# Editing a nanobody against a Williamsia Asp23/Gls24 protein

The site on this target, an Asp23/Gls24 family envelope stress response protein from Williamsia, poses a mixed chemical problem. Small apolar side chains on a helix and its neighbouring strands lie among acidic and basic groups and exposed backbone. A binder has to cover the greasy surface while offering partners to the polar atoms that it takes away from water. All structures and binding effects described here come from computation, not from measurement.

Target sequence: MSSDAEVADAVVAATTSVPGVTGLNSGRFGEVATYTAGRRIVGVRLQEFSGEVHIEVDLSRNVMDTADAVRAAAEKASGRTITVIVEDVTVADPPPGEIADHDAVVGTQDPPGLAAADGDR

Starting nanobody: QVQLQESGGGLVQSGGSLRLSCAASRNDDRFYNMGWYRQAPGNQRELVASIADSGITYYVDSVKGRFTISRDIAENTVYLQMNSLNPEDTAVYYCKGTLQGYDSIHPYWGKGTQVTVSS

Predicted starting complex, target first:
Amino acid sequence: MSSDAEVADAVVAATTSVPGVTGLNSGRFGEVATYTAGRRIVGVRLQEFSGEVHIEVDLSRNVMDTADAVRAAAEKASGRTITVIVEDVTVADPPPGEIADHDAVVGTQDPPGLAAADGDR
Amino acid sequence: QVQLQESGGGLVQSGGSLRLSCAASRNDDRFYNMGWYRQAPGNQRELVASIADSGITYYVDSVKGRFTISRDIAENTVYLQMNSLNPEDTAVYYCKGTLQGYDSIHPYWGKGTQVTVSS
């Protein structure tokens, strides 16, 4: 079995690759994290056979579809049963200058070159 | 604001090599994870290779033994050495960086660089 650090790294990579995910979040008090030697892996909490992933999502996509895709990706990456918690949603413009401009959203520059490539948008 | 800039794409003969580079616009940002993704026409984007802050690497099976990901932390740059290229490697290659904040992690993507492998 991979260490919790390796599993958490894989889960972060898989989660942030799902269209509609704008980030992971450590919860209201910073309580959701996996701790390794010298590192704090935000937004992932693991148990032996299960885990939690706490995400931020883009409301321009169906939130439940995004969460379901994250669960599938995180379960594949971890080999564990994953609960996805949506901690925050984005319905408004991101702060000015946050993106490569005009690609929409944040992480808004959906490859290839925009949200349109992430599906039916 | 973080921006990622890819370079090193182009046209190459089958069996050839290319080296992709991706540099962040600011050297003071610390990326938790960096990686390369690719998208061929009509396909969904797929992960090619990634490298975590810990140094742990991952490769998709189709590129194992042919591609090598590496990073220069001081230059905030990630590289993808692509050897023994074949026409099925033709795609737009995207750099992804995951920026680590205190309470959140956010991904950023480059604009992509075209790699074309002729037979």
């Amino acid at each position: 079995m991979s260490s919790d650090a390796e599993v958490a790294d894989a889960v972060v990579a898989a989660t942030t690759s799902v269209p509609g995910v704008t980030g992971l979040n450590s919860g209201r008090f910073g309580e959701v994290a996996t701790y390794t030697a010298g590192r704090r892996i935000v937004g992932v909490r693991l148990q032996e056979f299960s885990g939690e992933v706490h995400i931020e999502v883009d409301l321009s996509r169906n939130v439940m579809d995004t969460a379901d895709a994250v669960r599938a990706a995180a379960e594949k990456a971890s080999g564990r049963t994953i609960t996805v918690i949506v901690e925050d949603v984005t319905v408004a413009d991101p702060p000015p200058g946050e993106i490569a401009d005009h690609d929409a959203v944040v992480g808004t520059q959906d490859p290839p070159g925009l949200a349109a490539a992430d599906g039916d948008r | 604001q973080v921006q990622l800039q890819e370079s090193g794409g182009g046209l190459v003969q089958s069996g050839g090599s290319l080296r992709l580079s991706c540099a962040a616009s600011r050297n003071d940002d610390r990326f938790y994870n960096m990686g390369w993704y690719r998208q061929a026409p009509g396909n969904q984007r797929e992960l090619v290779a990634s490298i975590a802050d810990s140094g742990i690497t991952y490769y998709v099976d189709s590129v194992k033994g042919r591609f090598t990901i590496s990073r220069d932390i001081a230059e905030n740059t990630v590289y993808l050495q692509m050897n023994s290229l074949n026409p099925e490697d033709t795609a737009v290659y995207y750099c992804k960086g995951t920026l680590q904040g205190y309470d959140s992690i956010h991904p950023y993507w480059g604009k992509g660089t075209q790699v074309t492998v002729s037979s």

Residues are numbered sequentially along each chain, without an antibody numbering scheme. At the start, the binder's CDR3 loop forms backbone hydrogen bonds with the target's Leu24, Ser26 and Arg40, while Tyr32 in CDR1 hydrogen bonds to the target's Asp9 and rests against its Val12 and Ile41. Each step edits the best design so far, called the reference. Edited residues always belong to the binder.

## Step 1: Asp53 to Glu, Ser54 to Ile

With Asp53 to Glu and Ser54 to Ile in CDR2, the design scores level with the reference, which stays in place. Both original residues only graze the target's Arg39. Ile54 now leans against that arginine, but Glu53 finds no steady partner, and the exchange brings no net gain.

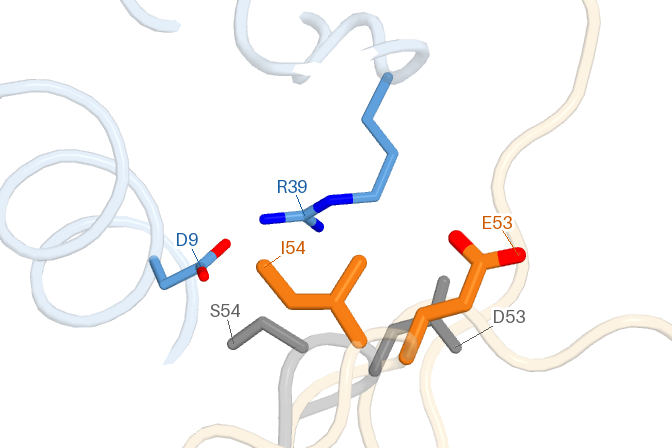
Ser54 to Ile and Asp53 to Glu near the target's Asp9 and Arg39, with old side chains in gray, new ones in orange and target residues in blue. Here and below, any dashes link polar atoms that lie close in one sampled model; the description keeps to bonds found in a majority of the models.

## Step 2: Ile105 to Trp, His106 to Thr

The modelled interface deteriorates with Ile105 to Trp and His106 to Thr in CDR3, so both are dropped. Ile105 had covered the target's Val12 and Val42, and His106 had hydrogen bonded to its Glu56. The variant cannot be placed reliably. Tryptophan may be too bulky here, although the effect of replacing the histidine cannot be separated out.

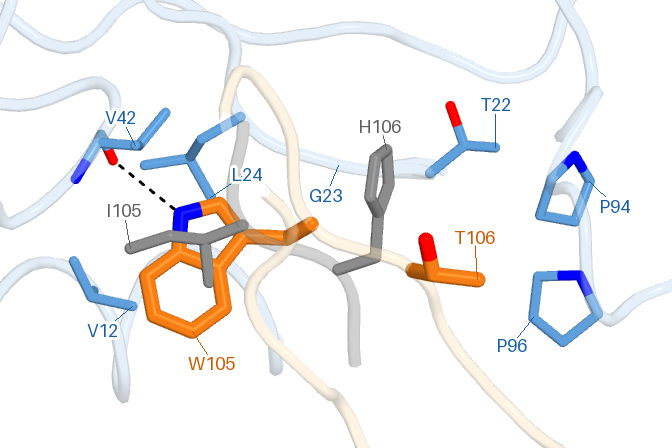
Ile105 to Trp and His106 to Thr, with the target's Val12, Leu24 and Val42.

## Step 3: Lys96 to Met, Ile105 to Met

Lys96 to Met and Ile105 to Met, both in CDR3, score above the reference and are carried forward. Lys96 had hydrogen bonded to the target's Ala13, Thr16 and Ser17, whereas Met96 only brushes Thr16. Met105 keeps the contact with the target's Val12 and the backbone pairing with its Leu24.

The pose shifts, and the binder's Tyr32, Tyr37 and Leu47 gain contacts. Removing a charge that is costly to bury may help, but neither edit is tested alone.

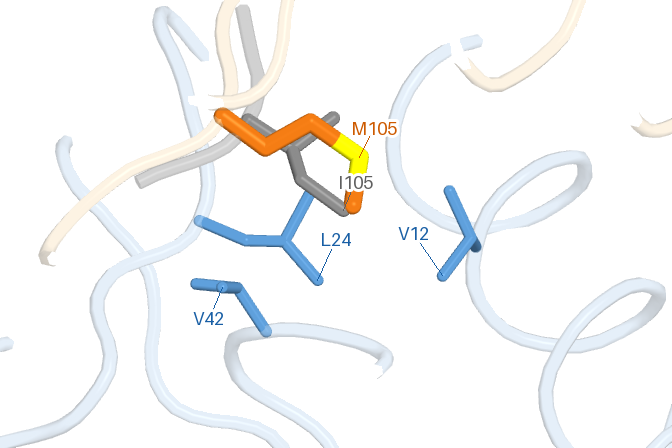
Ile105 to Met beside the target's Val12, Leu24 and Val42.

## Step 4: Asp53 to Gln, His106 to Lys, Pro107 to Ile

Asp53 to Gln, His106 to Lys and Pro107 to Ile together improve the modelled interface, giving a new reference. Lys106 replaces a hydrogen bond to the target's Glu56 with a salt bridge. Where proline met only the target's Thr16, Ile107 also reaches Val21, Thr22 and Gly23, and pairs with the Thr22 backbone. Isoleucine suits an extended strand and has the backbone NH that proline lacks.

These gains presumably outweigh the loss of the salt bridge to the target's Arg39, which Asp53 had formed in the shifted pose. The binder's Ser54 also gains a hydrogen bond to the target's Asp9.

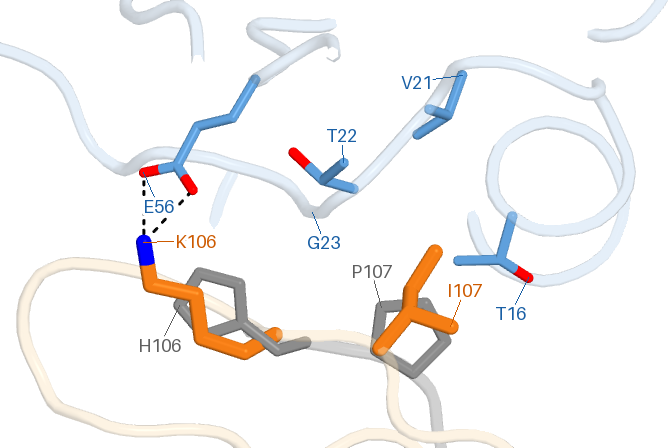
Pro107 to Ile and His106 to Lys, with the target's Thr16, Val21, Thr22, Gly23 and Glu56.

## Step 5: Tyr102 to Pro, Met105 to Thr, Ile107 to Asn

The combination of Tyr102 to Pro, Met105 to Thr and Ile107 to Asn scores below the reference and is discarded. Pro102 keeps the backbone hydrogen bond to the target's Arg40 but no longer lies against it. Thr105 trades packing with the target's Val12 and Leu24 for Val42 and an extra hydrogen bond. Asn107 makes only glancing contact, and the Lys106 salt bridge disappears. Reduced apolar coverage is a likely contributor.

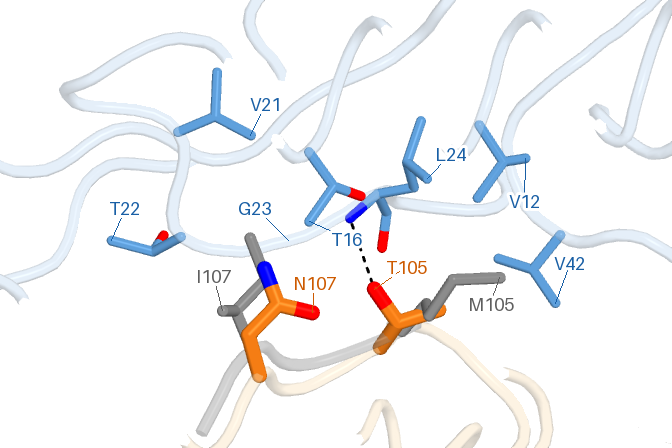
Met105 to Thr and Ile107 to Asn, with the target's Val12, Thr16, Thr22, Leu24 and Val42.

## Step 6: Ala52 to Ser, Met105 to Leu

After Ala52 to Ser in CDR2 and Met105 to Leu, the modelled interface deteriorates, and the reference stands. Ser52 loses alanine's contact with the target's Asp9. Leu105 holds on to the target's Leu24 but loses Val12, perhaps because a branched chain cannot follow the path of the more flexible methionine.

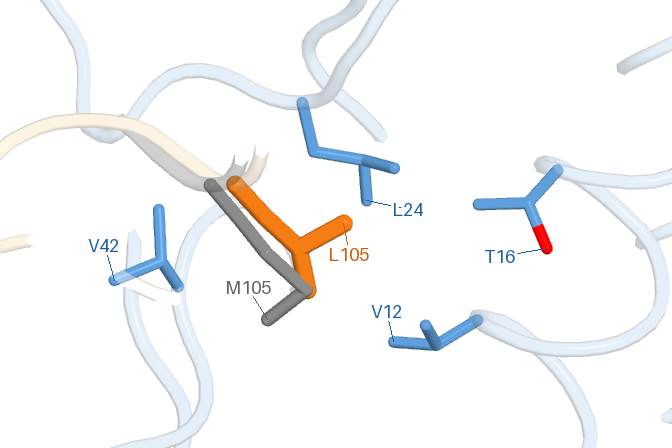
Met105 to Leu among the target's Val12, Thr16, Leu24 and Val42.

## Step 7: Tyr102 to Phe, Lys106 to Gly

Tyr102 to Phe with Lys106 to Gly scores far below the reference, and neither is kept. Phe102 retains the backbone bond to the target's Arg40 but loses the packing. Gly106 cannot bridge to the target's Glu56, and neighbouring Ile107 loses its backbone pairing with the target's Thr22. Glycine's flexibility may loosen this stretch of CDR3.

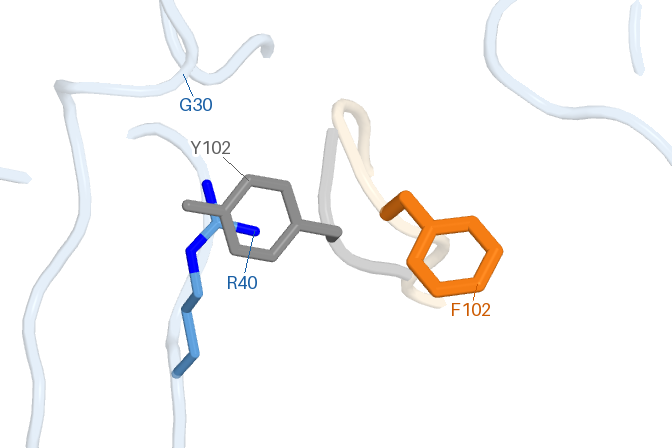
Tyr102 to Phe near the target's Gly30 and Arg40.

## Step 8: Gln100 to Tyr, Asp103 to Gly

The modelled interface deteriorates sharply with Gln100 to Tyr and Asp103 to Gly in CDR3, and both are set aside. Gln100 had hydrogen bonded to the backbone of the target's Arg40 and Val42, and the Asp103 backbone to its Ser26. No dependable pose emerges for the variant, so a missing amide and a floppier loop remain only possible explanations.

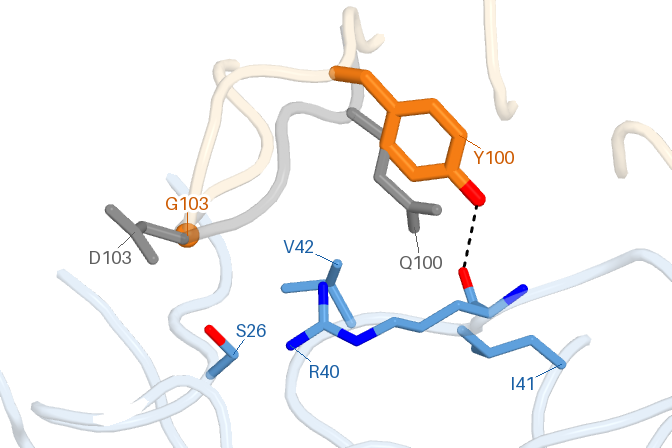
Asp103 to Gly and Gln100 to Tyr, with the target's Ser26, Arg40, Ile41 and Val42.

## Step 9: Ser104 to Asp, Lys106 to Gln

Ser104 to Asp and Lys106 to Gln leave the design scoring below the reference, which is retained. Ser104 had made only light contact, but Asp104 puts a negative charge close to the target's Glu56. Gln106 meanwhile offers that glutamate a hydrogen bond in place of a salt bridge. Both edits plausibly worsen the local charge match.

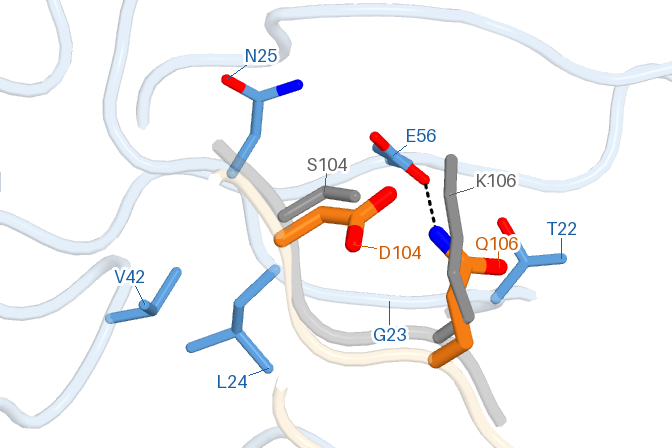
Ser104 to Asp and Lys106 to Gln, with the target's Thr22, Leu24, Asn25 and Glu56.

## Step 10: Lys106 to Leu, Ile107 to Val

Lys106 to Leu paired with Ile107 to Val also scores below the reference and goes no further. Leucine has no charge to offer the target's Glu56. Val107 preserves the backbone pairing with the target's Thr22 but, one carbon smaller, loses Val21 and Gly23. The framework's Tyr94 and Trp109 also lose contact with the target's Pro96.

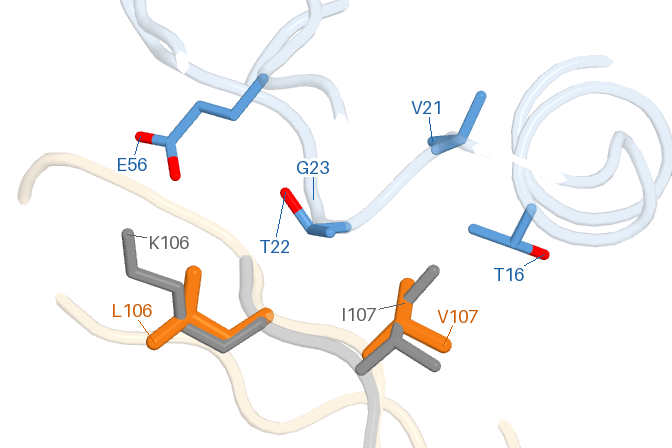
Ile107 to Val and Lys106 to Leu, with the target's Thr16, Val21, Thr22, Gly23 and Glu56.

## Step 11: Ser54 to Phe, Ile107 to Asn

With Ser54 to Phe and Ile107 to Asn, the modelled interface deteriorates markedly, so the reference is unchanged. Phe54 rests against the target's Arg39 instead of hydrogen bonding to its Asp9. Asn107 hydrogen bonds to the backbone of the target's Thr16 and Thr22 but gives up isoleucine's packing. Together with step 5, this suggests that a polar side chain is a poor substitute here.

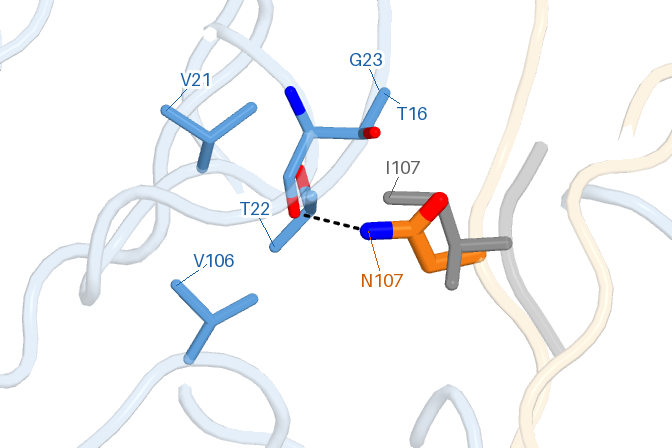
Ile107 to Asn beside the target's Thr16, Val21, Thr22 and Gly23.

## Step 12: Ser50 to Val, Ala52 to Tyr

Ser50 to Val and Ala52 to Tyr in CDR2 score below the reference and are not adopted. Val50, like serine, only skims the target's Ala13. Tyr52 keeps contact with the target's Asp9, reaches Ala13 and hydrogen bonds to the helix backbone. These added contacts do not explain the decline.

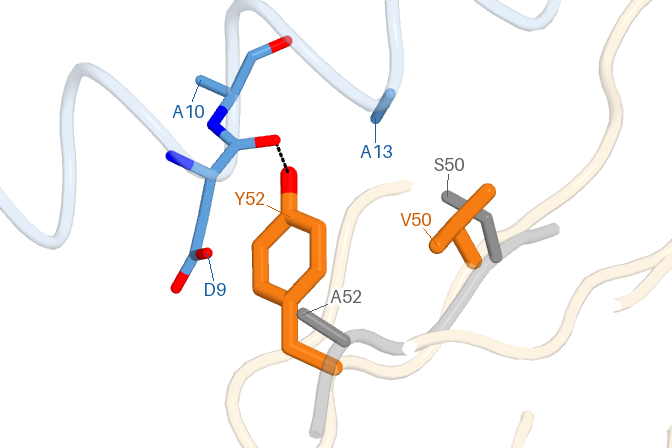
Ala52 to Tyr and Ser50 to Val, with the target's Asp9, Ala10 and Ala13.

## Step 13: Tyr32 to Ile, Gln100 to Arg, Met105 to Asn

A design carrying Tyr32 to Ile, Gln100 to Arg and Met105 to Asn scores far below the reference and is discarded. The edits remove the hydroxyl that met the target's Asp9, the amide that met its Arg40 and Val42 backbone, and the apolar chain over its Val12 and Leu24. The resulting pose is too uncertain to show which loss matters most.

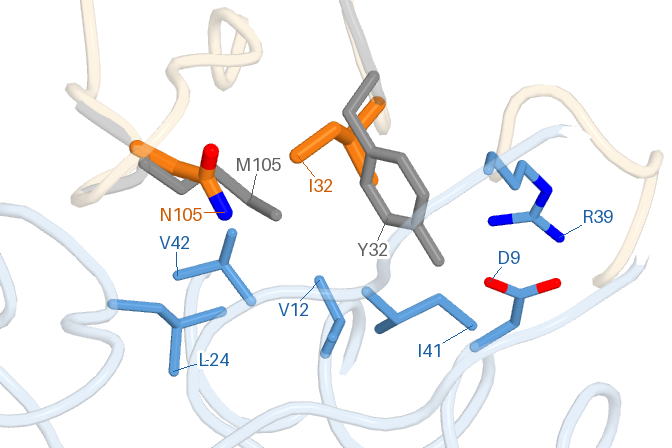
Met105 to Asn and Tyr32 to Ile, with the target's Asp9, Val12, Leu24 and Ile41.

## Step 14: Asn33 to Glu, Thr98 to Leu

The modelled interface improves with Asn33 to Glu in CDR1 and Thr98 to Leu in CDR3, and both join the reference. The original residues scarcely reached the target's helix. Glu33 now lies against the target's Ala13 and hydrogen bonds to its Thr16, while Leu98 spans Thr16 and Leu24. The longer side chains probably fill spare room between the proteins. The binder's Met105 also gains contact with the target's Val42 as Gln100 loses it.

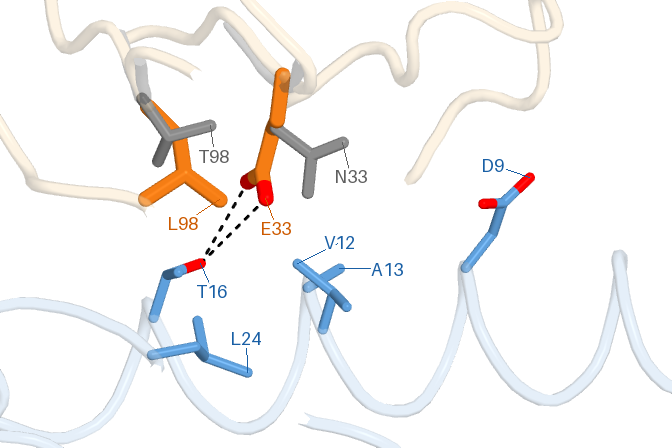
Asn33 to Glu and Thr98 to Leu, with the target's Val12, Ala13, Thr16 and Leu24.

## Step 15: Tyr32 to Trp, Ile56 to Leu

Tyr32 to Trp and Ile56 to Leu score far below the reference, so neither stays. Trp32 contacts the target's Arg39 and Ile41 but loses Val12 and the hydrogen bond to Asp9. In CDR2, Leu56 meets the target's Asp9 rather than Glu6, and in CDR3, Leu98 loses the target's Leu24. Tyrosine's size and hydroxyl may be hard to replace, though it is never edited alone.

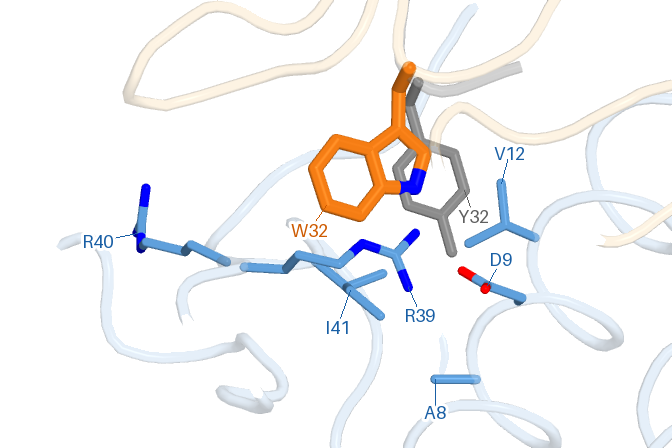
Tyr32 to Trp among the target's Asp9, Val12, Arg39 and Ile41.

## Step 16: Ala52 to Ile, Gln53 to Asp

Ala52 to Ile and Gln53 to Asp improve the modelled interface, and both are kept. Ala52 had by now only a faint contact with the target's Asp9, and the larger isoleucine sits against it. Gln53 had no steady partner, while Asp53 restores the salt bridge to the target's Arg39 lost in step 4. Either or both may account for the gain.

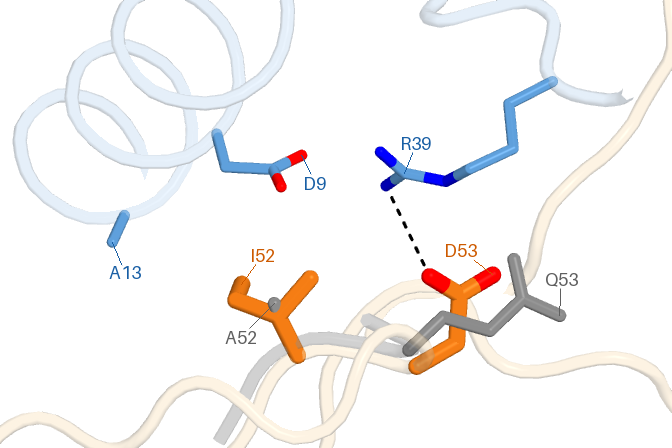
Ala52 to Ile and Gln53 to Asp, with the target's Asp9, Ala13 and Arg39.

## The resulting design

The best design overall comes from step 16. It scores far above the start, and its interface is predicted with confidence. It carries Glu33, Ile52, Met96, Leu98, Met105, Lys106 and Ile107, with the original Asp53 restored.

Final nanobody: QVQLQESGGGLVQSGGSLRLSCAASRNDDRFYEMGWYRQAPGNQRELVASIIDSGITYYVDSVKGRFTISRDIAENTVYLQMNSLNPEDTAVYYCMGLLQGYDSMKIYWGKGTQVTVSS

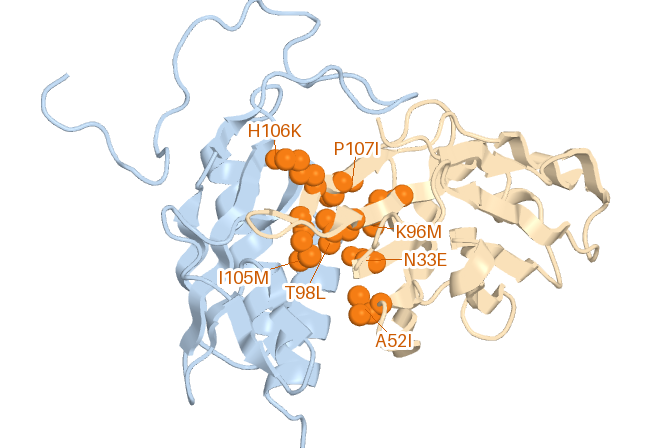
The final complex, with the target in pale blue, the binder in pale orange and side chains that differ from the start as orange spheres.

## What this target wants from a binder

The predictions favor a CDR3 whose backbone at positions 103, 105 and 107 pairs with the target's Ser26, Leu24 and Thr22. Medium-sized apolar side chains, the binder's Leu98, Met105 and Ile107, cover the target's Val12, Thr16, Val21, Leu24 and Val42. The binder's Gln100 and Tyr102 hold the target's Arg40.

Around this core, the predictions favor matched polar partners: Lys106 for the target's Glu56, Asp53 for its Arg39, Glu33 for its Thr16, and the hydroxyls of Tyr32 and Ser54 for its Asp9, which Ile52 also contacts. Framework residues add contacts with the target's Pro95 to Gly97 loop.

Less favored are designs with tryptophan at binder position 32 or 105, polar residues at 105 or 107, glycine at 103 or 106, an acid at 104, or replacements for Lys106 or Gln100. Because every step combines edits, these preferences are inferences from the overall pattern.